# Substitutions in an antibody against a bacterial nucleotidyltransferase

The target, a bacterial nucleotidyltransferase (residues written without a prefix): MAEKALATLKELAFLEDPSPVERDAAIQRFEYTFEAFWKALQAYLREKEGLEGASPKGVIRLAREVGLLRDEEARLALGMVDDRSLTVHTYNEPLARAIFRRLPDYARLMEQVLGRLRR

The starting antibody Fv (chains H: and L:, each numbered sequentially): VH: QVQLVQSGGEVKKPGASVKVSCKASGYTFNNFEISWVRQAPGQGLEWMGWIDPDDGYTNYEQKFQGRVTMTTDTSTGTAYMELRSLTSDDTAVYYCARNPSRPPALDGYGIMDVWGQGTTVTVSS VL: DIQLTQSPDSLAVSLGERATINCKSSQSLYFTGFRGNALAWYQQKPGQPPKLLIYWASTRASGVPDRFSGSGSGTDFTLTISSLQAEDVAVYYCQQALSEPYTFGGGTKVDIK

Predicted starting complex, target first:
């Protein structure tokens, strides 16, 4: 499920000059993809490590503690939590552009990490 | 105006504990992590750990694990650092400092952009 | 743990001349997710807390004069004060922000010659 959402995000995240409609769609796809992603991490930690994270931040921090994420990856992932919380304000065009600019790195990170969960 | 104002200096005996407060103002307290950094007389800076006021999560430097407790009171915008089992080696100035953790502040992540004035803790018999 | 080594330990520079401070890291500070180097520089004047000058190796913090600049990448970093002023007398610290525990260099004391 997370991988299917990620594929839809990747269709838009790498556009160099997106229209406002394309940018808004990419941000919405980021919302759904991130929700699916952190829940995939949550399930993995419960199943493989016996650990329960109750929030996106908690899950990401646990993933770092068990070695699933490197420190730098955890920081980028915590940035996704912050941007996810800001998406309700993307009527603010400068904010929407800032979030969109980060989506390529977010998509790459989520892809790498989801690949690790399949092992 | 963003400010971090710390509690006053303290003199302690070995074996005692100290609790330093750090009152934040001028920003949304829960949006920023607080680090604690100390500086022994004539020495450099030593990071002790940080706390996220949003969920209370703490990460302590291994040297202080078991002796330090960091907490926050979000209703007053105040961070606390308690250091237990003091020795003369704990004599230092203790600083609180704000870490940006939100975009666009992600590019300052792990950086301490606003510092408190420092609290001198002297441990002597 | 990432160790930072600053050089020199102290430096005396004439007013208006260039001061150069080096920081060497035991491992690369390149932050792949942000595509930058997680290194900061702080200034600490006597009796005062540290003040952030530079982050991401080369970005000046708000309100920092143009004479302060940071450069370098990977493991080797430099803080340059292009024209030293009297108020620049301080100890300067580098700090890595890549990996916990966050660590500081030993400091470089800058004085007027």
């Amino acid at each position: 499920m997370a991988e299917k959402a990620l594929a839809t995000l990747k269709e838009l995240a790498f556009l160099e000059d997106p229209s406002p409609v394309e940018r808004d769609a990419a941000i919405q796809r980021f919302e759904y993809t991130f929700e699916a992603f952190w829940k995939a991490l949550q399930a993995y930690l419960r199943e493989k490590e016996g650990l329960e994270g109750a929030s996106p931040k908690g899950v990401i921090r646990l993933a770092r503690e068990v070695g699933l994420l490197r420190d730098e990856e955890a920081r980028l992932a915590l940035g996704m939590v912050d941007d996810r919380s800001l998406t309700v304000h993307t009527y603010n065009e400068p904010l929407a552009r800032a979030i969109f600019r980060r989506l390529p790195d977010y998509a790459r990170l989520m892809e790498q990490v989801l690949g690790r969960l399949r092992r | 105006q963003v400010q971090l104002v710390q509690s006053g200096g303290e003199v302690k005996k070995p074996g005692a504990s100290v609790k330093v407060s750090c009152k934040a103002s001028g920003y949304t307290f829960n949006n920023f992590e607080i680090s604690w950094v100390r500086q022994a007389p004539g020495q450099g800076l030593e990071w002790m750990g940080w706390i996220d006021p949003d969920d209370g999560y703490t990460n302590y430097e291994q040297k202080f694990q078991g002796r330090v407790t960091m907490t926050t009171d979000t209703s007053t915008g105040t961070a606390y650092m308690e250091l237990r089992s003091l020795t003369s080696d704990d004599t230092a100035v203790y600083y609180c400092a704000r870490n940006p953790s939100r975009p666009p502040a992600l590019d300052g992540y792990g950086i301490m952009d606003v510092w408190g004035q420092g609290t001198t803790v002297t441990v002597s018999s | 743990d990432i160790q930072l080594t600053q050089s020199p330990d102290s430096l005396a520079v004439s007013l208006g001349e260039r001061a150069t401070i080096n920081c060497k890291s035991s491992q690369s500070l390149y932050f792949t997710g942000f595509r930058g180097n997680a290194l900061a520089w702080y200034q600490q004047k006597p009796g005062q807390p540290p003040k952030l000058l530079i982050y991401w190796a080369s970005t000046r913090a708000s309100g920092v004069p143009d004479r302060f600049s940071g450069s370098g990448s990977g493991t080797d970093f430099t803080l340059t004060i292009s024209s030293l002023q009297a108020e620049d007398v301080a100890v300067y610290y580098c700090q890595q922000a890549l990996s916990e525990p966050y660590t500081f260099g030993g400091g470089t004391k800058v004085d007027i010659k």

Every structure and binding effect described here comes from computation, not measurement.

1. The candidate carrying H:R102P is a poorer predicted binder than the starting design. In CDR-H3, the arginine lies against D82, forms a salt bridge with it and hydrogen-bonds to S85. Proline has neither the charge nor the donor groups for these bonds, which may explain the loss, although the variant cannot be placed reliably on the target. The starting sequence remains the working design.

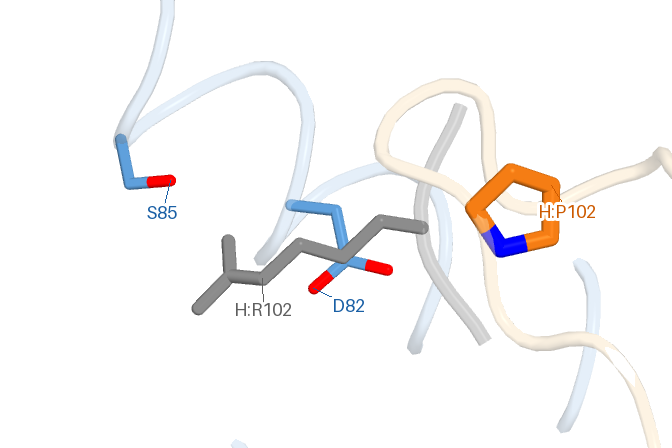
H:R102P near D82 and S85, with the old side chain in gray, the new one in orange and target residues in blue. These views use one predicted model apiece and draw its polar contacts as dashes; the description keeps to bonds found in a majority of the models.

2. With H:Y57L, the candidate comes out far behind in the prediction. This CDR-H2 tyrosine rests against R61 and hydrogen-bonds to E65. Leucine is hydrophobic but offers no flat ring to the arginine and no hydroxyl to the glutamate. Its own contacts are uncertain, so the importance of these two features is an inference. The tyrosine stays.

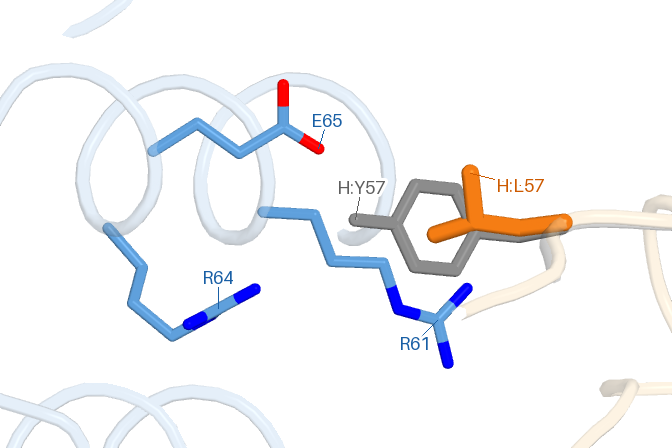
H:Y57L laid onto the earlier pose, with R61, R64 and E65.

3. H:P104Y, in CDR-H3, gives a much better predicted binder. The proline makes no lasting contact, whereas the tyrosine settles against R75, L78 and G79 on a target helix. In CDR-L1, L:F31 gains contact with E73 and L76, and L:F34 with E72, while H:W50 and H:D52 lose their packing against R61. The benefit could come from the added ring, from freeing the backbone of proline's constraint, or from the wider rearrangement. This candidate becomes the working design.

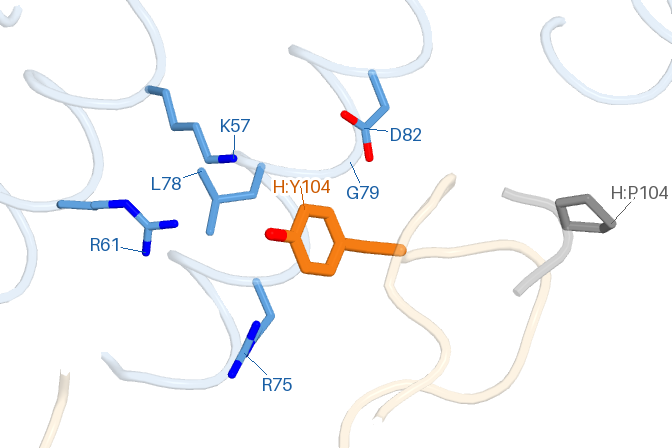
H:P104Y with the old binder laid onto the new pose, showing target residues including R75, L78 and G79.

4. The pair H:Y104L/H:Y109F is predicted to be very harmful. Leucine removes the ring lying across R75, L78 and G79, and phenylalanine removes the hydroxyl of H:Y109, a residue that both leans on R75 and hydrogen-bonds to it. Both changes could weaken the hold of CDR-H3 on this arginine, but the variant's placement is unreliable and neither can be blamed individually. Both tyrosines are retained.

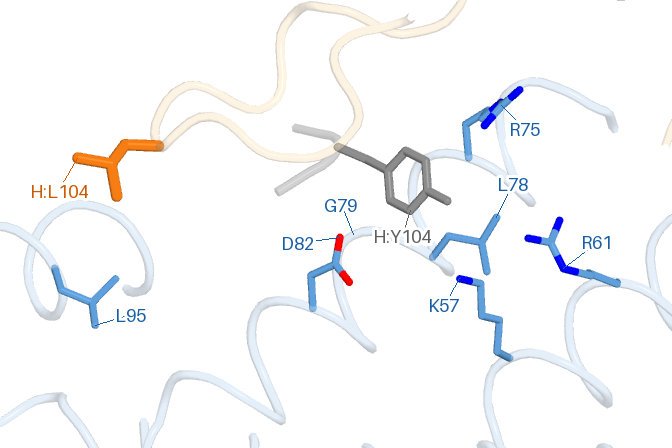
H:Y104L laid onto the earlier pose, showing target residues including R75, L78 and G79.

5. L:T32W comes out ahead in the prediction. In the working design, this CDR-L1 threonine only grazes D105. Tryptophan reaches L76, D105, R108 and L109, and H:P103 also gains contact with D82. A broad indole ring plausibly suits this patch because it can cover two leucines together with the aliphatic parts of the charged side chains. The substitution joins the working design.

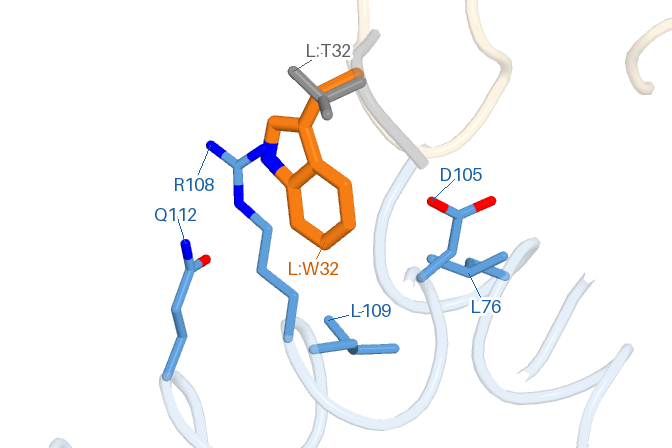
L:T32W with L76, D105, R108, L109 and Q112.

6. H:S101N is predicted to be harmless, but no help either. Serine and asparagine alike only brush D82, so exchanging these small polar residues in CDR-H3 changes little locally. A hydrogen bond from H:Y57 to R64 disappears without evident cost. The working design keeps serine.

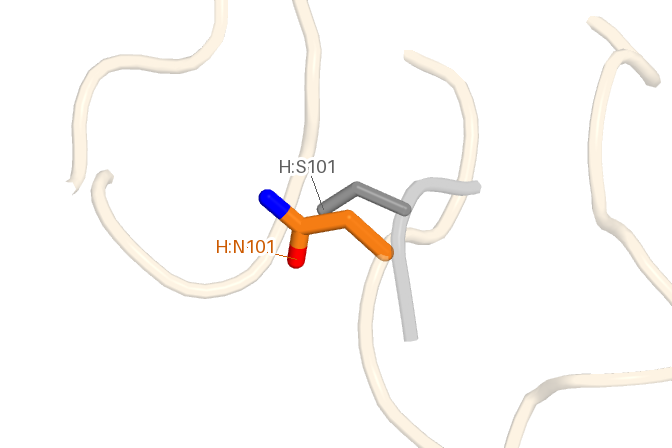
H:S101N, with no target residue close enough to be drawn.

7. Combining H:D55T/L:W32Y yields a much poorer predicted binder. In CDR-H2, H:D55 lies against K57 and forms a salt bridge with R61, which neutral threonine cannot reproduce. Tyrosine at L:32 remains aromatic but offers less surface to the patch around L76 and L109. With two changes and no dependable model of the complex, their contributions cannot be separated. Neither is adopted.

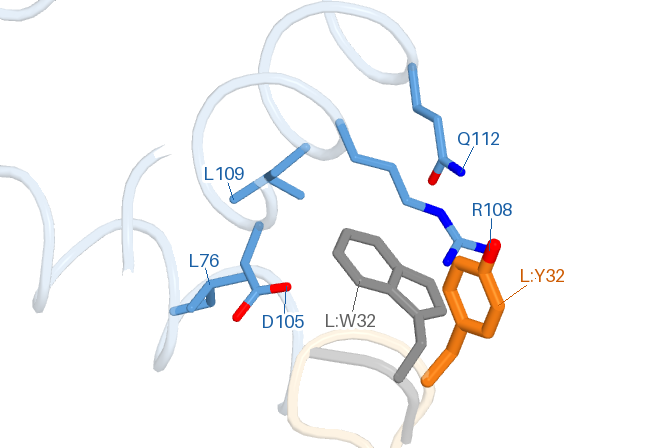
L:W32Y laid onto the earlier pose, with L76, D105, R108, L109 and Q112.

8. L:W32D falls far behind in the prediction. The tryptophan's contacts with L76, D105, R108 and L109 give way to a glancing contact with D105. Aspartate is probably too small and polar to cover the leucines, and it brings a negative charge toward another. Elsewhere, the salt bridge from H:E33 to R75 is among the contacts lost, and new bonds to R75 from the backbone of L:A97 and L:L98 do not compensate. Tryptophan stays.

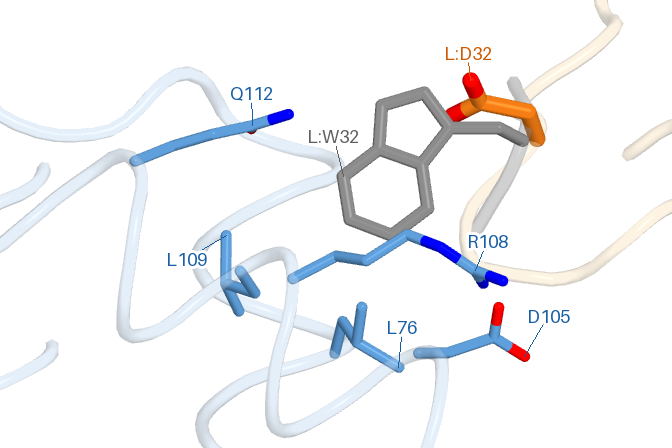
L:W32D with L76, D105, R108, L109 and Q112.

9. The prediction for L:F34D/L:Y102T is that it is very harmful. L:F34 normally rests against E72 and R75, and L:Y102, in CDR-L3, hydrogen-bonds to R75. Neither shorter replacement keeps a lasting contact. L:W32 gains Q112, but L:F31 loses E73 and H:P103 loses D82. Withdrawing two partners from R75 is a plausible cause, though the share of each is unknown. The working design is unchanged.

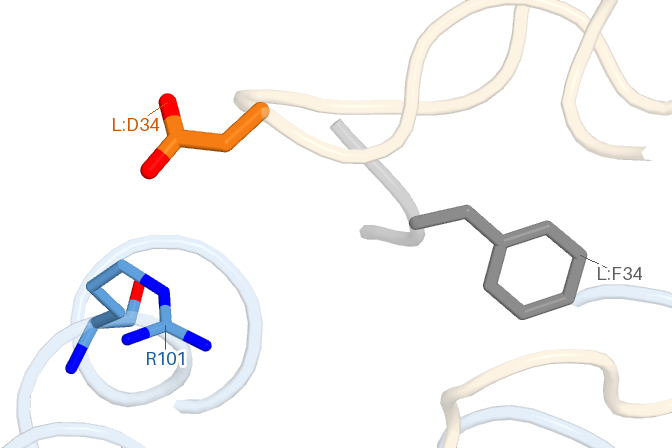
L:F34D with the old binder laid onto the new pose, showing target residue R101.

10. L:F34K makes the candidate a far poorer predicted binder. Lysine might be expected to pair with E72, yet it gives up the ring's contacts with E72 and R75 and only skims L76 and D105. Hydrogen bonds from L:R35 to the R101 backbone and from L:S99 to D71 also vanish. Together with the preceding candidate, this suggests that the position needs packing surface more than a charge of either sign. Phenylalanine is kept.

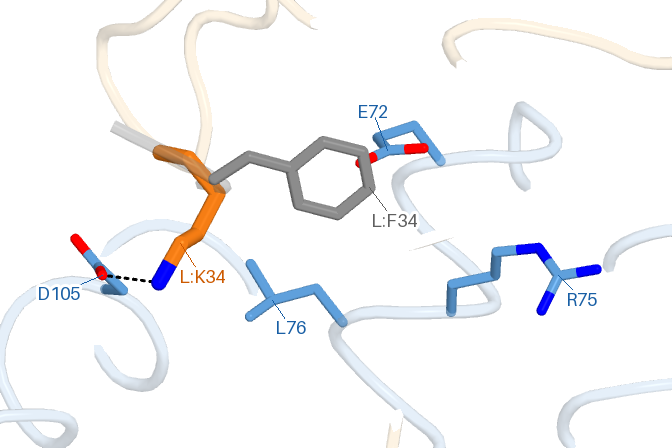
L:F34K with E72, R75, L76 and D105.

11. The double substitution H:S101N/H:G110F is predicted to be helpful. H:S101 grazes D82 and H:G110 has no stable contact, while both replacements make only marginal contact with R75. L:E100 loses its salt bridge to that arginine, so the contacts do not explain the gain. Because H:S101N alone was neutral in the same working design, the phenylalanine appears responsible, by itself or together with the asparagine, perhaps by shaping CDR-H3. Both are carried forward.

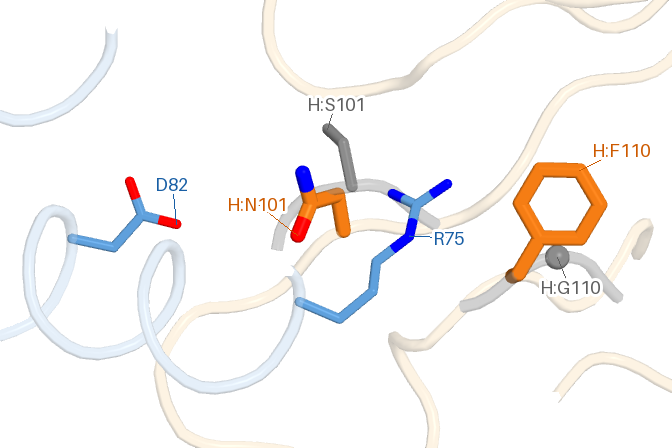
H:S101N/H:G110F with R75 and D82.

12. L:E100D comes out about level in the prediction. This CDR-L3 residue hydrogen-bonds to D71 through the backbone, an interaction that survives shortening of the side chain. The aspartate's charge now sits near the like charge of D71, while H:F110 settles against R75, with no clear net effect. Glutamate remains in the working design.

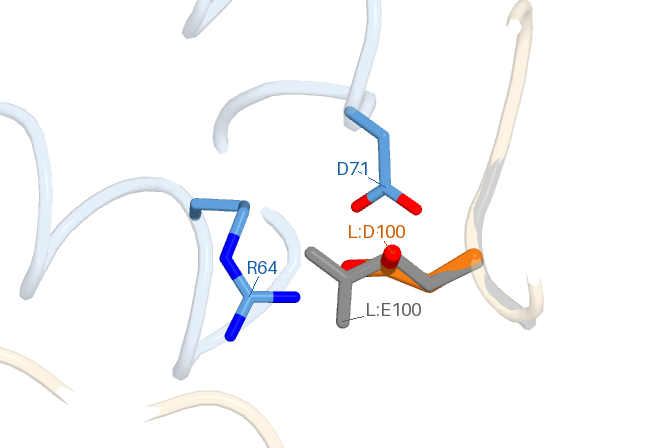
L:E100D with R64 and D71.

13. H:L106P/L:E100D gives neither a better nor a poorer predicted binder. H:L106 touched G79 in the starting design, but by now neither leucine nor proline at this CDR-H3 position makes a persistent contact, which probably explains the tolerance. L:D100 again keeps the backbone bond to D71 while lying near its charge, and H:Y104 gains contact with L76. The pair is not adopted.

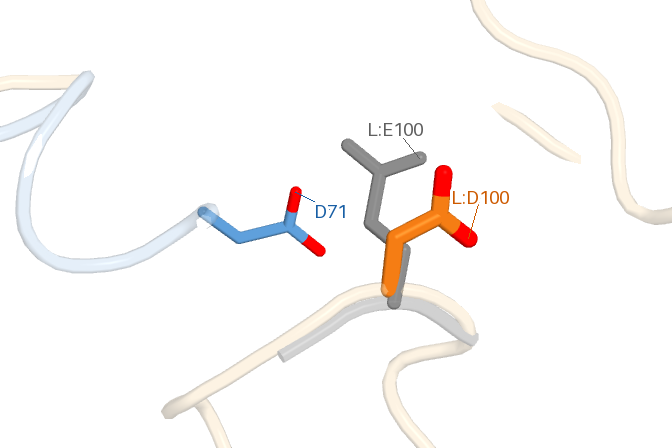
L:E100D with D71.

14. With H:D55W, the candidate drops far behind in the prediction. The aspartate's salt bridge to R61 is no longer possible, and a bulky ring may fit poorly beside K57, although the variant's binding mode is uncertain. Both candidates that remove this aspartate fare badly, consistent with a preference for negative charge at this basic patch. Aspartate stays.

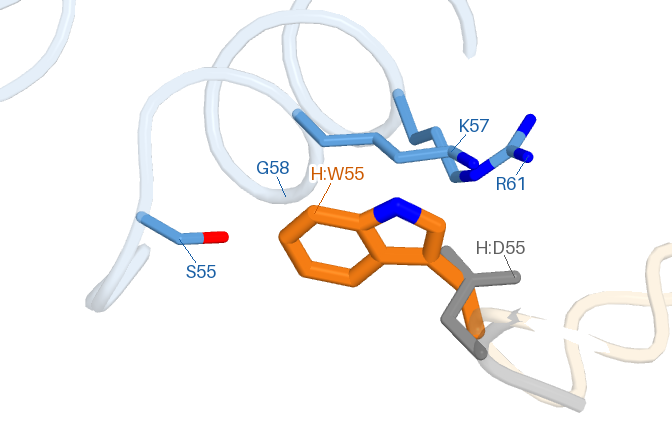
H:D55W laid onto the earlier pose, with S55, K57, G58 and R61.

15. L:F31S is predicted to be harmful. The phenylalanine spans E72, E73 and L76, whereas serine makes just a hydrogen bond to E72. The antibody shifts on the target: L:W32 loses D105, L:F34 exchanges E72 for L76, and L:R35 approaches the like charge of R108. An exposed hydrogen bond appears a poor replacement for a ring that helps seat CDR-L1. The working design retains phenylalanine.

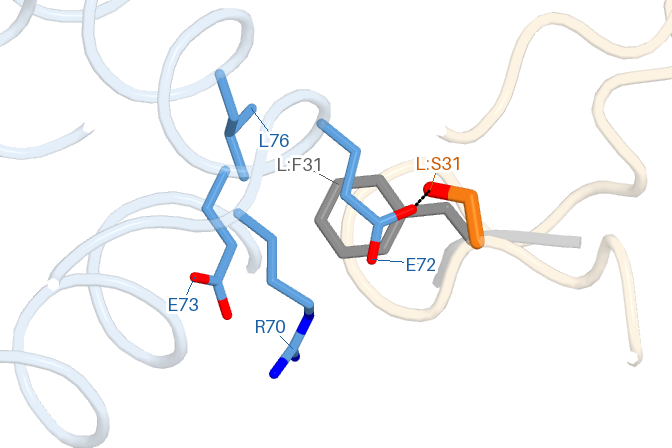
L:F31S with R70, E72, E73 and L76.

16. H:Y104S leaves predicted binding essentially unchanged. In the current working design, the tyrosine has left its earlier site and only brushes D83 and the target's R102, and the serine variant makes a backbone hydrogen bond to that arginine. The ring thus seems dispensable at this stage, even though its introduction brought a large predicted gain. Losing proline may have mattered more, or later substitutions may have reduced the ring's role. Tyrosine is kept.

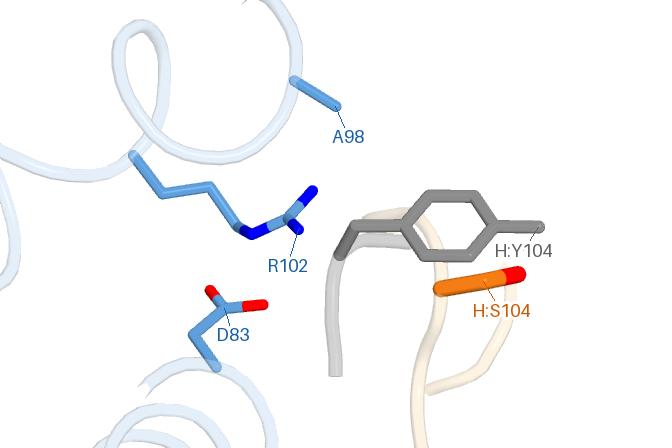
H:Y104S with D83, A98 and the target's R102.

The best design overall is candidate 11, which carries H:S101N/H:P104Y/H:G110F/L:T32W. It is a far better predicted binder than the starting antibody, and its interface is modelled with confidence.

Its sequence is: VH: QVQLVQSGGEVKKPGASVKVSCKASGYTFNNFEISWVRQAPGQGLEWMGWIDPDDGYTNYEQKFQGRVTMTTDTSTGTAYMELRSLTSDDTAVYYCARNPNRPYALDGYFIMDVWGQGTTVTVSS VL: DIQLTQSPDSLAVSLGERATINCKSSQSLYFWGFRGNALAWYQQKPGQPPKLLIYWASTRASGVPDRFSGSGSGTDFTLTISSLQAEDVAVYYCQQALSEPYTFGGGTKVDIK

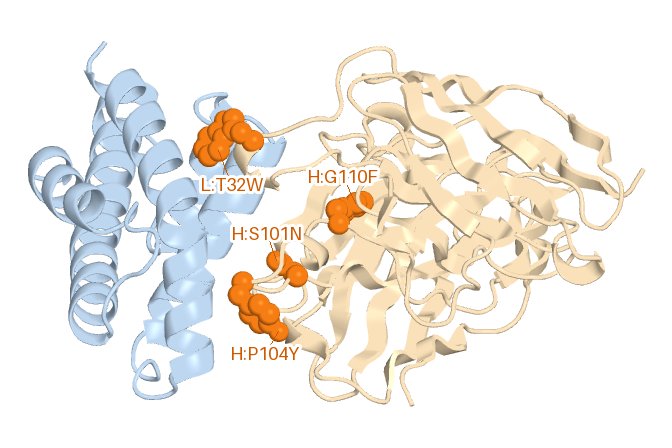
The final complex, with the target in pale blue, the antibody in pale orange and side chains that differ from the start as orange spheres.

Against this largely helical site, the predictions favor aromatic coverage from CDR-L1: tryptophan at L:32 over L76, D105, R108 and L109, and phenylalanines at L:31 and L:34 along E72, E73, R75 and L76. Small polar or charged replacements here are best avoided, even though many of the surrounding target residues are charged.

At the basic patch of K57 and R61, the predictions favor keeping the aspartate at H:55, which is flanked by salt bridges from H:D52 and H:D54, and the tyrosine at H:57, which lies against R61 and hydrogen-bonds to R64 and E65. R75 is met by the acid of H:E33 and the ring of H:Y109, though neither was varied alone. In CDR-H3, they favor phenylalanine at H:110 alongside asparagine at H:101, and disfavor proline at H:102 and H:104. Positions with only marginal or backbone contacts in the final design, such as H:104, H:106 and L:100, appear to leave more freedom in the choice of side chain.